The target is a DUF1795 domain-containing protein from Verrucomicrobiaceae.

Target sequence: MRLKRITYRGGIAEFELPANWKEEYADEGGGTFYEDRPDSGTLRLNVLSFEGPETITAADMVRTVFRPEAGMQDEDFQDGLRLRTYIAPATEGGESLSIYRWHVAVPVAPRSLRVVIFAHTILSGQERDDSIAQELKIIDSSVRSGMYSREAGVSGPYQHAN

Starting antibody Fv, with VH and VL each numbered sequentially: VH: EVQLLESGGGLVQPGGSLRLSCAASGFTFSSFYLAWVRQAPGKGLEWVSRINRDGSSTHYADSVKGRFTISRDNSKNTLYLQMNSLRAEDTAVYYCAGVDTSYTWIPIETGGFPFEHWGQGTLVTVSS VL: DIQMTQSPSSLSASVGDRVTITCRASQSVNDLVAWYQQKPGKAPKLLIYKLNFFETGVPSRFSGSGSGTEFSLTISGLQPDDFATYYCQQYVSARQTFGQGTKVEIK

In silico complex, binder last:
């Protein structure tokens, strides 16, 4: 399978997806990725950024952002990052959905945290389809091998809250 | 310890005006993001307005936009809500609420914030 | 504006019960949901923010969960002090809308 590199917002996240997947980017941020076929899942990418108190470091924010919870798996990731994975149920238009989520917590010095959120939405039960199982495997591998910038001001227009 | 104390509520006729104040004490007022939240009798909470640390960014609920003005004076540690053209549906307890950005994680984008601290509320009654 | 729809509007339960309150957003709120407790005649109190972050002094029997558009507050082992009305709130946007509230009554 041929892969392409996605560089999101100047390197906030860099990861690989199948070359035939569509890419859609919203003006206000976020990305949507999917194979253009019936019944494919849809991957959504969003980034949340936080400024922490003066008394905490970016590394401390990463260590504490994921409070342990049943059904969620948290692990140390890429030297100083953390990864949370879980599956969330959802309902839309009477349809049962499963949302596979990857949250990558990234320290941004001096006191900022960036959370890169990948969410792959499928119909509940589709995970038994070979093509959907392959989508999930590719996304999991791509998230885990991705590159995540720790630098402030990496992307284009980056708005500060005041 | 943080204290927020609202004042200026009372009875007013439709079309009238009131100015609410929220006095802060005990900490660095200029580090707070602040909001007004109201609650009509027997009803739920309704966000009214919010203001950032230096007052450069303000937002209003559609129900009050053009009639209400949020402001702050950091030298007096006071938040204000100027309410003009009052209507019966503005009758509520008005709460001052906020978060101390020195101690709480705040979204960097132009989003909102959790309301960590609350005053006791002041009643505004708009009745003809 | 993002609408937050809470259910149920009220519930009755016994001390020791596990109760769950649900809040649905009209669009994704990126896990930026807060939960408040309000007792009669008092100001609201922040319980949980940023999914499952807790304010100081909040009992461990309170937990938050959810993702995207559906969120819940669970009280495991309901106590008499938990009689109150509970509100969810999104704070992903500057226009920070609340749910309509859920009244929890102790039998």
């Amino acid at each position: 399978m041929r892969l392409k590199r996605i560089t999101y917002r100047g390197g906030i996240a860099e990861f690989e997806l199948p070359a035939n997947w569509k890419e859609e980017y919203a003006d206000e941020g976020g990305g949507t990725f999917y194979e253009d076929r019936p019944d494919s899942g849809t991957l959504r990418l969003n980034v949340l950024s936080f400024e922490g108190p003066e008394t905490i470091t970016a590394a401390d924010m990463v260590r504490t952002v994921f409070r342990p919870e049943a059904g969620m798996q948290d692990e140390d990731f890429q030297d100083g990052l953390r990864l949370r994975t879980y599956i969330a149920p959802a309902t839309e238009g009477g349809e049962s959905l499963s949302i596979y989520r990857w949250h990558v917590a990234v320290p941004v010095a001096p006191r900022s945290l960036r959370v890169v959120i990948f969410a792959h939405t499928i119909l509940s039960g589709q995970e038994r389809d070979d093509s959907i199982a392959q989508e999930l495997k590719i996304i999991d591998s791509s998230v885990r091998s991705g590159m995540y910038s720790r630098e402030a001001g990496v992307s284009g227009p980056y708005q500060h809250a005041n | 310890e943080v204290q927020l104390l609202e004042s200026g509520g009372g009875l007013v006729q439709p079309g009238g005006s009131l100015r609410l104040s929220c006095a802060a004490s005990g900490f660095t007022f200029s580090s707070f993001y602040l909001a007004w939240v109201r609650q009509a009798p027997g009803k739920g909470l309704e966000w009214v307005s919010r203001i950032n640390r230096d007052g450069s960014s303000t937002h209003y609920a559609d129900s009050v936009k053009g009639r209400f003005t949020i402001s702050r004076d950091n030298s007096k540690n006071t938040l204000y809500l100027q309410m003009n053209s009052l209507r019966a549906e503005d009758t509520a307890v008005y709460y001052c609420a906020g978060v101390d950005t020195s101690y709480t994680w705040i979204p960097i984008e132009t989003g909102g914030f959790p309301f960590e601290h609350w005053g006791q509320g002041t009643l505004v009654t708009v009745s003809s | 504006d993002i609408q937050m729809t809470q259910s149920p509007s009220s519930l009755s339960a016994s001390v020791g019960d596990r109760v769950t309150i649900t809040c649905r957003a009209s669009q994704s709120v990126n896990d930026l949901v807060a939960w408040y407790q309000q007792k009669p005649g008092k100001a609201p109190k922040l319980l949980i923010y940023k999914l499952n972050f807790f304010e100081t002094g909040v009992p461990s029997r309170f937990s938050g969960s959810g993702s995207g558009t559906e969120f819940s507050l669970t009280i495991s082992g309901l106590q008499p002090d938990d009689f109150a009305t509970y509100y969810c709130q999104q704070y992903v946007s500057a226009r920070q809308t609340f749910g309509q509230g859920t009244k929890v009554e102790i039998k």

Every structure and effect described here is a prediction, and none comes from a binding measurement.

Do VH I108A, VL F54L and VL E55Q together make the starting design a weaker predicted binder? Yes, a far weaker one. In that design, VH I108 in CDR-H3 lies against target S49, F50 and E51 and forms a backbone hydrogen bond with S49. VL F54 rests on target R67, while VL E55 has no lasting contact. The candidate cannot be placed reliably on the target. Alanine can still make backbone bonds but covers much less of the target's strand, a plausible cause that cannot be separated from the VL mutations. The starting design remains the parent, on which the next candidate is built.

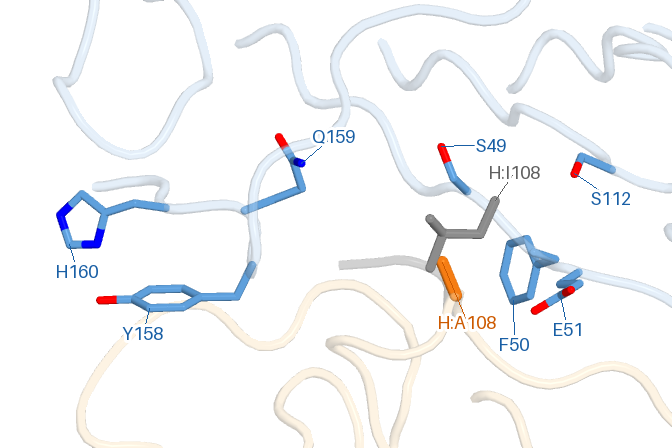
VH I108A is shown near target S49, F50 and E51, with the old side chain gray, the new one orange and target residues blue. Dashes in these pictures mark polar contacts in a single prediction; the description keeps to bonds found in a majority of the models.

Is predicted binding better after VH P107L and VL F54Y, or not? Better, yes. Proline at VH 107 in CDR-H3 contacts only target F50, whereas leucine reaches both L48 and F50, a good match for these two nonpolar strand residues. In CDR-L2, VL Y54 gives up the phenylalanine's contact with target R67 and just grazes T64. Elsewhere, VL E70 gains a hydrogen bond to the backbone of target T91. The wider hydrophobic contact is an attractive explanation, although neither mutation is tested alone. Both pass into the new parent.

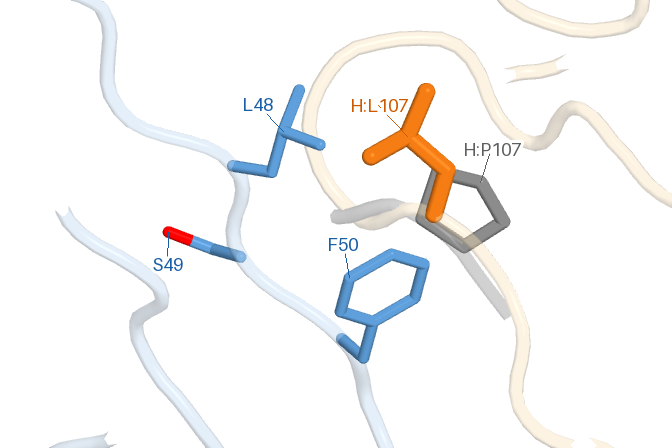
VH P107L is shown beside target L48, S49 and F50.

Can a candidate with VH S102K, VL D31L and VL L51P out-bind the parent? Yes, it is predicted to. In CDR-L1, VL D31 forms a salt bridge with target R101, and the leucine trades this for packing against target H103. In CDR-L2, proline at VL 51 keeps the leucine's contact with target F50 and adds V65 on a nearby helix. VH 102 stays peripheral, with serine skimming target P53 and lysine skimming P53 and E54. VL S67 loses its contact with R101. Added nonpolar packing may outweigh the lost charge pair, but the credit belongs to the group, and all three mutations are carried forward.

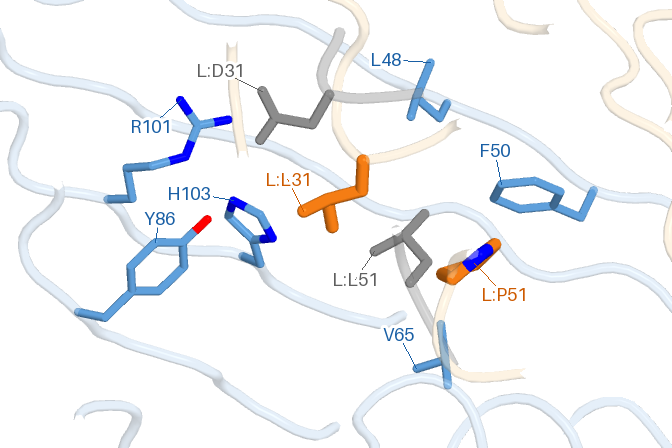
VL D31L and VL L51P are shown with target L48, F50, V65, R101 and H103.

Is this binder improved by VH Y33G, VH R53I and VL N52S? It appears not; predicted binding worsens. VH Y33 in CDR-H1 and VH R53 in CDR-H2 both lie against N162, the last residue of the target sequence, and R53 also makes a backbone hydrogen bond with it. Neither replacement keeps a stable contact. VL S52 settles against target R67, which the asparagine only brushes, but this modest gain probably cannot repay the loosened hold on the target's tail. The parent stands.

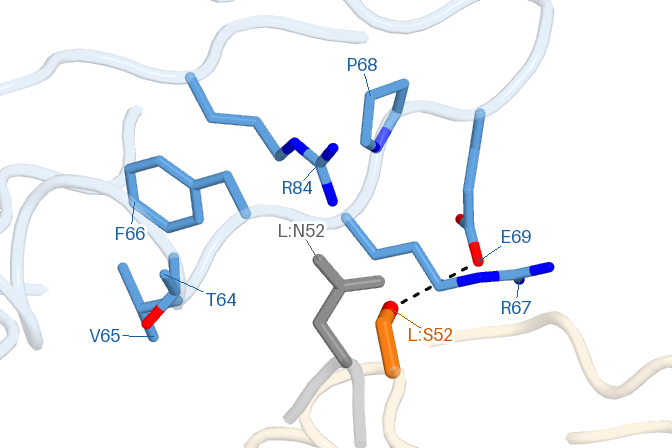
VL N52S is shown near target V65, R67 and E69.

Say whether VH E109D raises predicted binding. It doesn't; it lowers it sharply. VH E109 in CDR-H3 packs against target L48 and S49 and hydrogen-bonds to S49, including its backbone. Aspartate makes only glancing contacts with target V47, L48, S49, Y158 and Q159, and the contacts of VH Y33 and R53 with target N162 disappear too. Since this lone mutation preserves the charge and removes just one methylene group, reach appears to be what matters here. The glutamate stays.

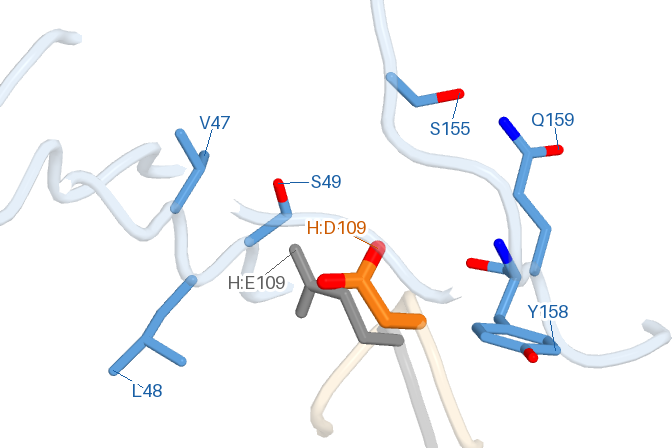
VH E109D is shown with target V47, L48, S49, Y158 and Q159.

Might VH L107M make this a weaker binder of the target? Yes, a weaker one in the prediction. Methionine still meets target F50 but loses the leucine's contact with L48, and VH E109 comes away from L48 as well. Both side chains are hydrophobic, so shape is the likely difference: branched leucine spans two target residues, while methionine, like the original proline, engages only one. Leucine is retained.

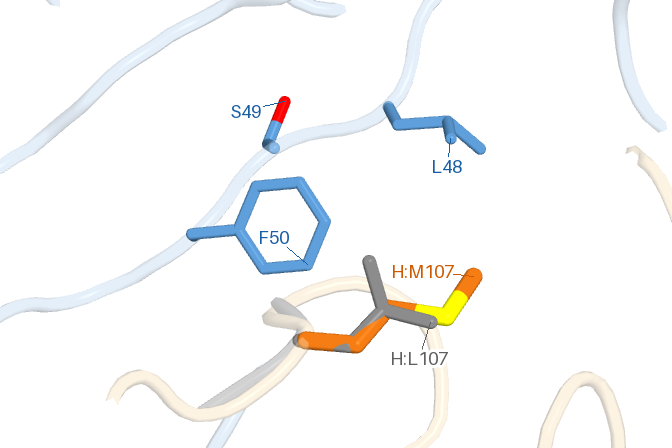
VH L107M is shown next to target L48, S49 and F50.

Is binding expected to be better after VH E109S and VL L32A? No, it is much worse, and no dependable model of the complex emerges. Serine is too short to be likely to reproduce the hydrogen bonds from VH E109 to target S49, in keeping with the aspartate result. Alanine also removes most of the VL L32 side chain, which covers target L48 and F50 from CDR-L1. Both mutations take material away from the same target strand, and either could be responsible. Neither is kept.

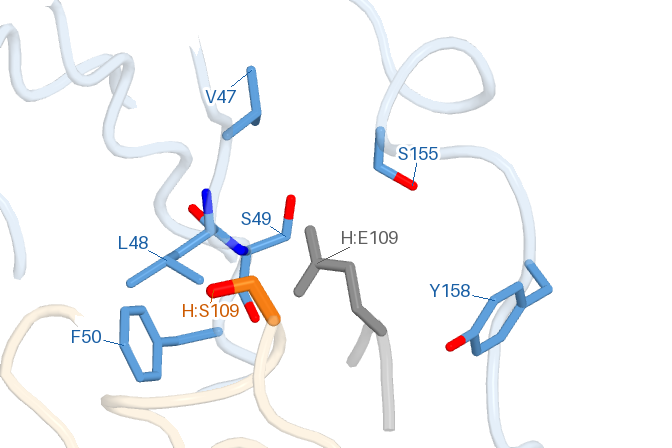
VH E109S, laid onto the parent's pose, is shown with target L48, S49, F50 and Y158.

Can the VH D54P candidate out-bind the parent? No, it is predicted to fall short. VH D54 in CDR-H2 hydrogen-bonds to target N162. Proline has no polar side chain to offer and makes no persistent contact, and the neighbouring VH R53 loses its backbone bond to N162. Proline's restricted backbone may reshape the loop, so the cost could come from geometry as well as from the missing carboxylate. The parent keeps its aspartate.

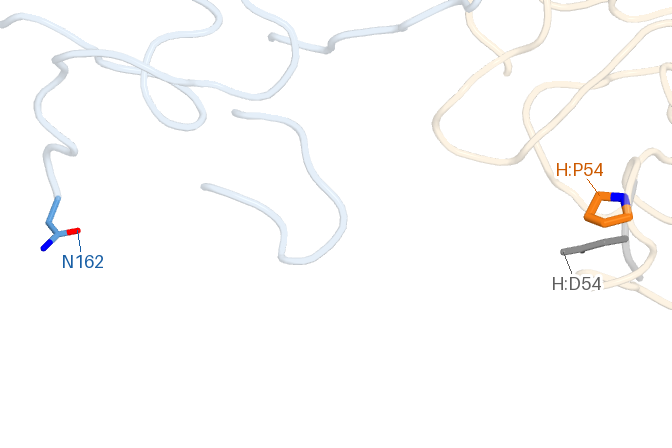
VH D54P is shown with target N162.

Do VH D54N, VH Y103L and VH L107D improve this binder? It appears not; computed binding falls steeply, and the candidate has no convincing position on the target. Asparagine at VH 54 could in principle still bond to target N162, and VH Y103 only brushes target P53 in the parent. The chief suspect is therefore VH L107D, which puts a charge where leucine covers the nonpolar target L48 and F50. That remains an inference from three simultaneous mutations, all of which are dropped.

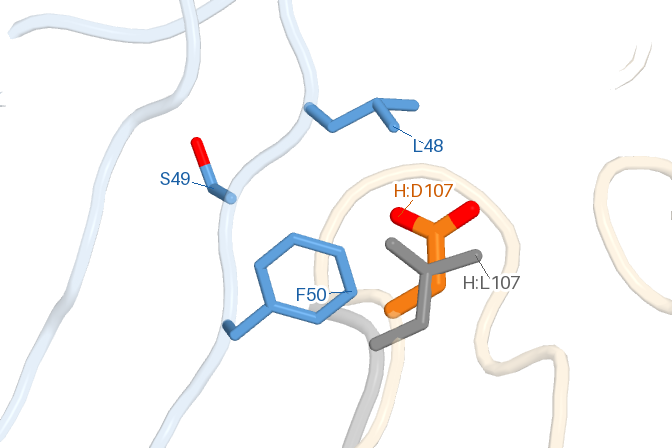
VH L107D is shown against target L48, S49 and F50.

Say whether VH Y33H, VH K102I and VH W105S raise predicted binding. They don't; they lower it greatly, leaving no trustworthy bound structure. VH W105 in CDR-H3 nestles among target F50, P53, I56, M61, V65 and L113, a largely hydrophobic cluster that a small polar serine could hardly fill. By comparison, VH Y33 contacts only target N162, and VH K102 lies lightly against target P53 and E54. Losing the tryptophan probably dominates, though the other mutations may contribute. The parent is unchanged.

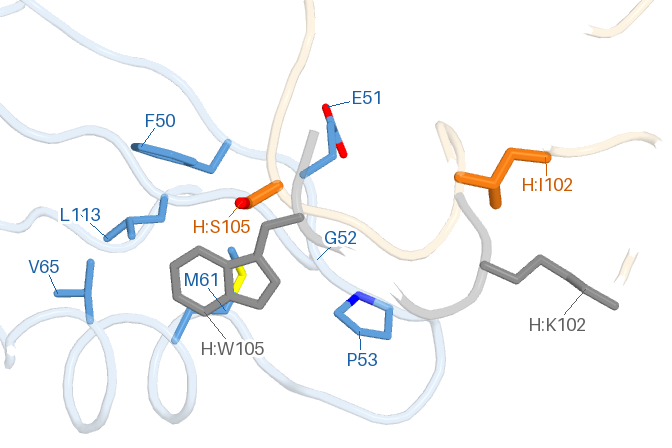
VH W105S and VH K102I are shown with target F50, P53, M61, V65 and L113.

Could you tell me whether VH W105F with VL P51A makes a weaker binder? Yes, a far weaker one by prediction, with no reliable placement on the target. Phenylalanine keeps VH 105 aromatic but is smaller than tryptophan, and alanine replaces the VL proline ring that rests on target F50 and V65. Since VH W105 touches those same residues, the two mutations may thin out a shared patch of packing. The result suggests that bulk matters here, without proving that tryptophan is indispensable. Both mutations are set aside.

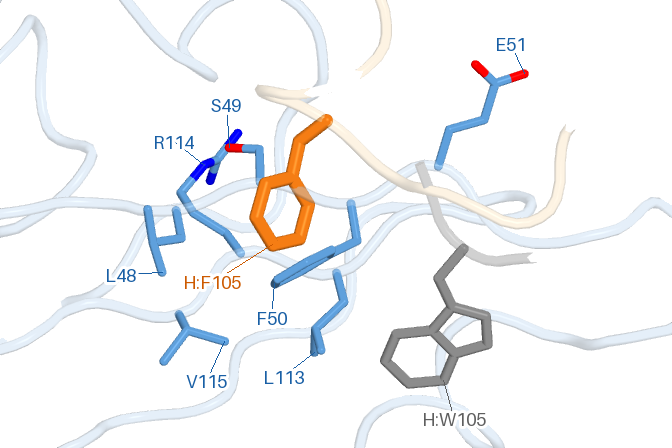
VH W105F, superimposed on the parent's pose, is shown near target F50, E51 and L113.

Is predicted binding better after VL N30E, or not? Better, yes. In CDR-L1, the asparagine contacts only target L48. Glutamate keeps that contact, adds packing against target N46 and I117, hydrogen-bonds to N46 and forms a salt bridge with R101. Its extra length and negative charge seem to suit this site, giving R101 the acidic partner it lost with VL D31L while leaving that leucine in place. VH R53 loses its backbone-to-backbone bond with target N162, yet this single mutation is a net gain, and the candidate becomes the parent.

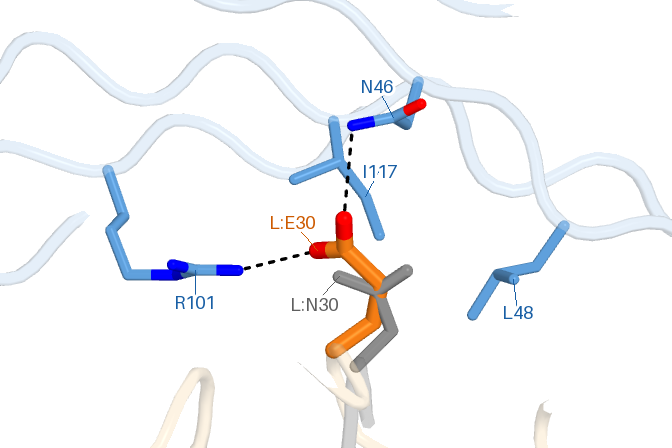
VL N30E is shown with target N46, L48, R101 and I117.

Can a candidate carrying VH R53Q and VH T104W out-bind the parent? No, it is expected to fall far short, and its binding position is unresolved. In this parent, VH R53 forms a salt bridge with target E51 and a hydrogen bond to the backbone of target N162. Neutral glutamine cannot supply that charge pair. VH T104 only skims target E51 and P53, and a bulky tryptophan there might crowd the loop beside VH W105. Either effect could explain the drop, and the parent stays.

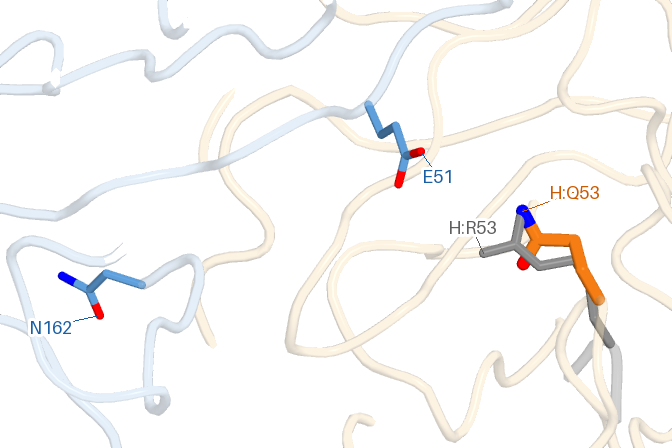
VH R53Q is shown with target E51 and N162.

Is this binder improved by VH T110I and VL L31G? It appears not; modelled binding worsens. VL L31 lies against target L48 and H103, and VH T110 in CDR-H3 lightly touches target H160. Neither new residue holds a contact, and the binder shifts on the target. VH D54 loses its bond to target N162, while VH E109 loses both its packing on target L48 and its bond to the S49 backbone. Removing the leucine may take away a support for the wider interface, though the two mutations are not separated. Neither is adopted.

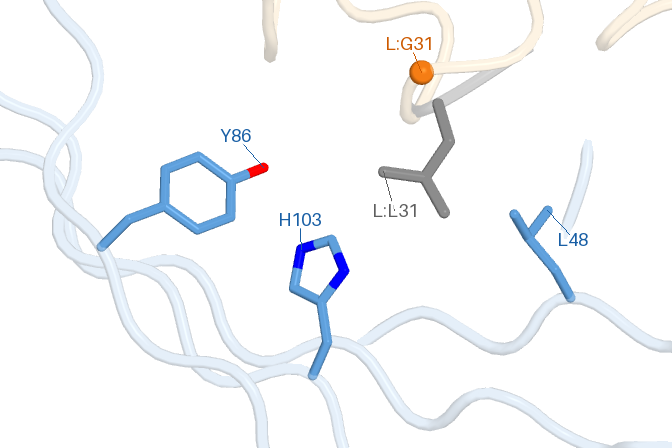
VL L31G is shown near target L48, Y86 and H103.

The best design overall is the VL N30E candidate, which also carries VH S102K, VH P107L, VL D31L, VL L51P and VL F54Y. It is predicted to bind far better than the starting design, and its modelled interface is moderately confident.

Its sequence is: VH: EVQLLESGGGLVQPGGSLRLSCAASGFTFSSFYLAWVRQAPGKGLEWVSRINRDGSSTHYADSVKGRFTISRDNSKNTLYLQMNSLRAEDTAVYYCAGVDTKYTWILIETGGFPFEHWGQGTLVTVSS VL: DIQMTQSPSSLSASVGDRVTITCRASQSVELLVAWYQQKPGKAPKLLIYKPNFYETGVPSRFSGSGSGTEFSLTISGLQPDDFATYYCQQYVSARQTFGQGTKVEIK

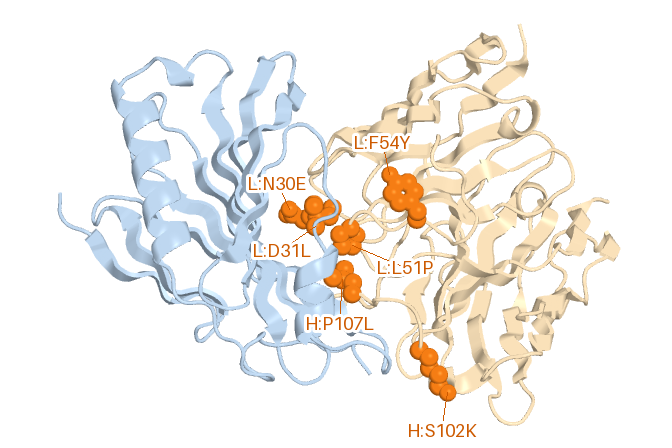
The final complex is shown with the target pale blue, the binder pale orange and the side chains that differ from the start as orange spheres.

The predictions favor a binder that grips the target strand from L48 to E51. VH I106 and I108 pair with its backbone, while VH L107, VH I108, VL L31 and VL L32 cover it with branched hydrophobic side chains. A large aromatic residue at VH 105, with VL P51 nearby, suits the patch around target F50 and V65. Polar positions call for both reach and the matching chemistry: glutamate at VH 109 for target S49, glutamate at VL 30 for target N46 and R101, arginine at VH 53 for target E51, and a hydrogen-bonding residue at VH 54 for target N162.

The clearest things to avoid, each tested alone, are aspartate at VH 109, methionine at VH 107 and proline at VH 54. With less certainty, because the mutations come in groups, the predictions also discourage shrinking the hydrophobic contacts, placing a charge against target L48 and F50, and removing the positive charge at VH 53.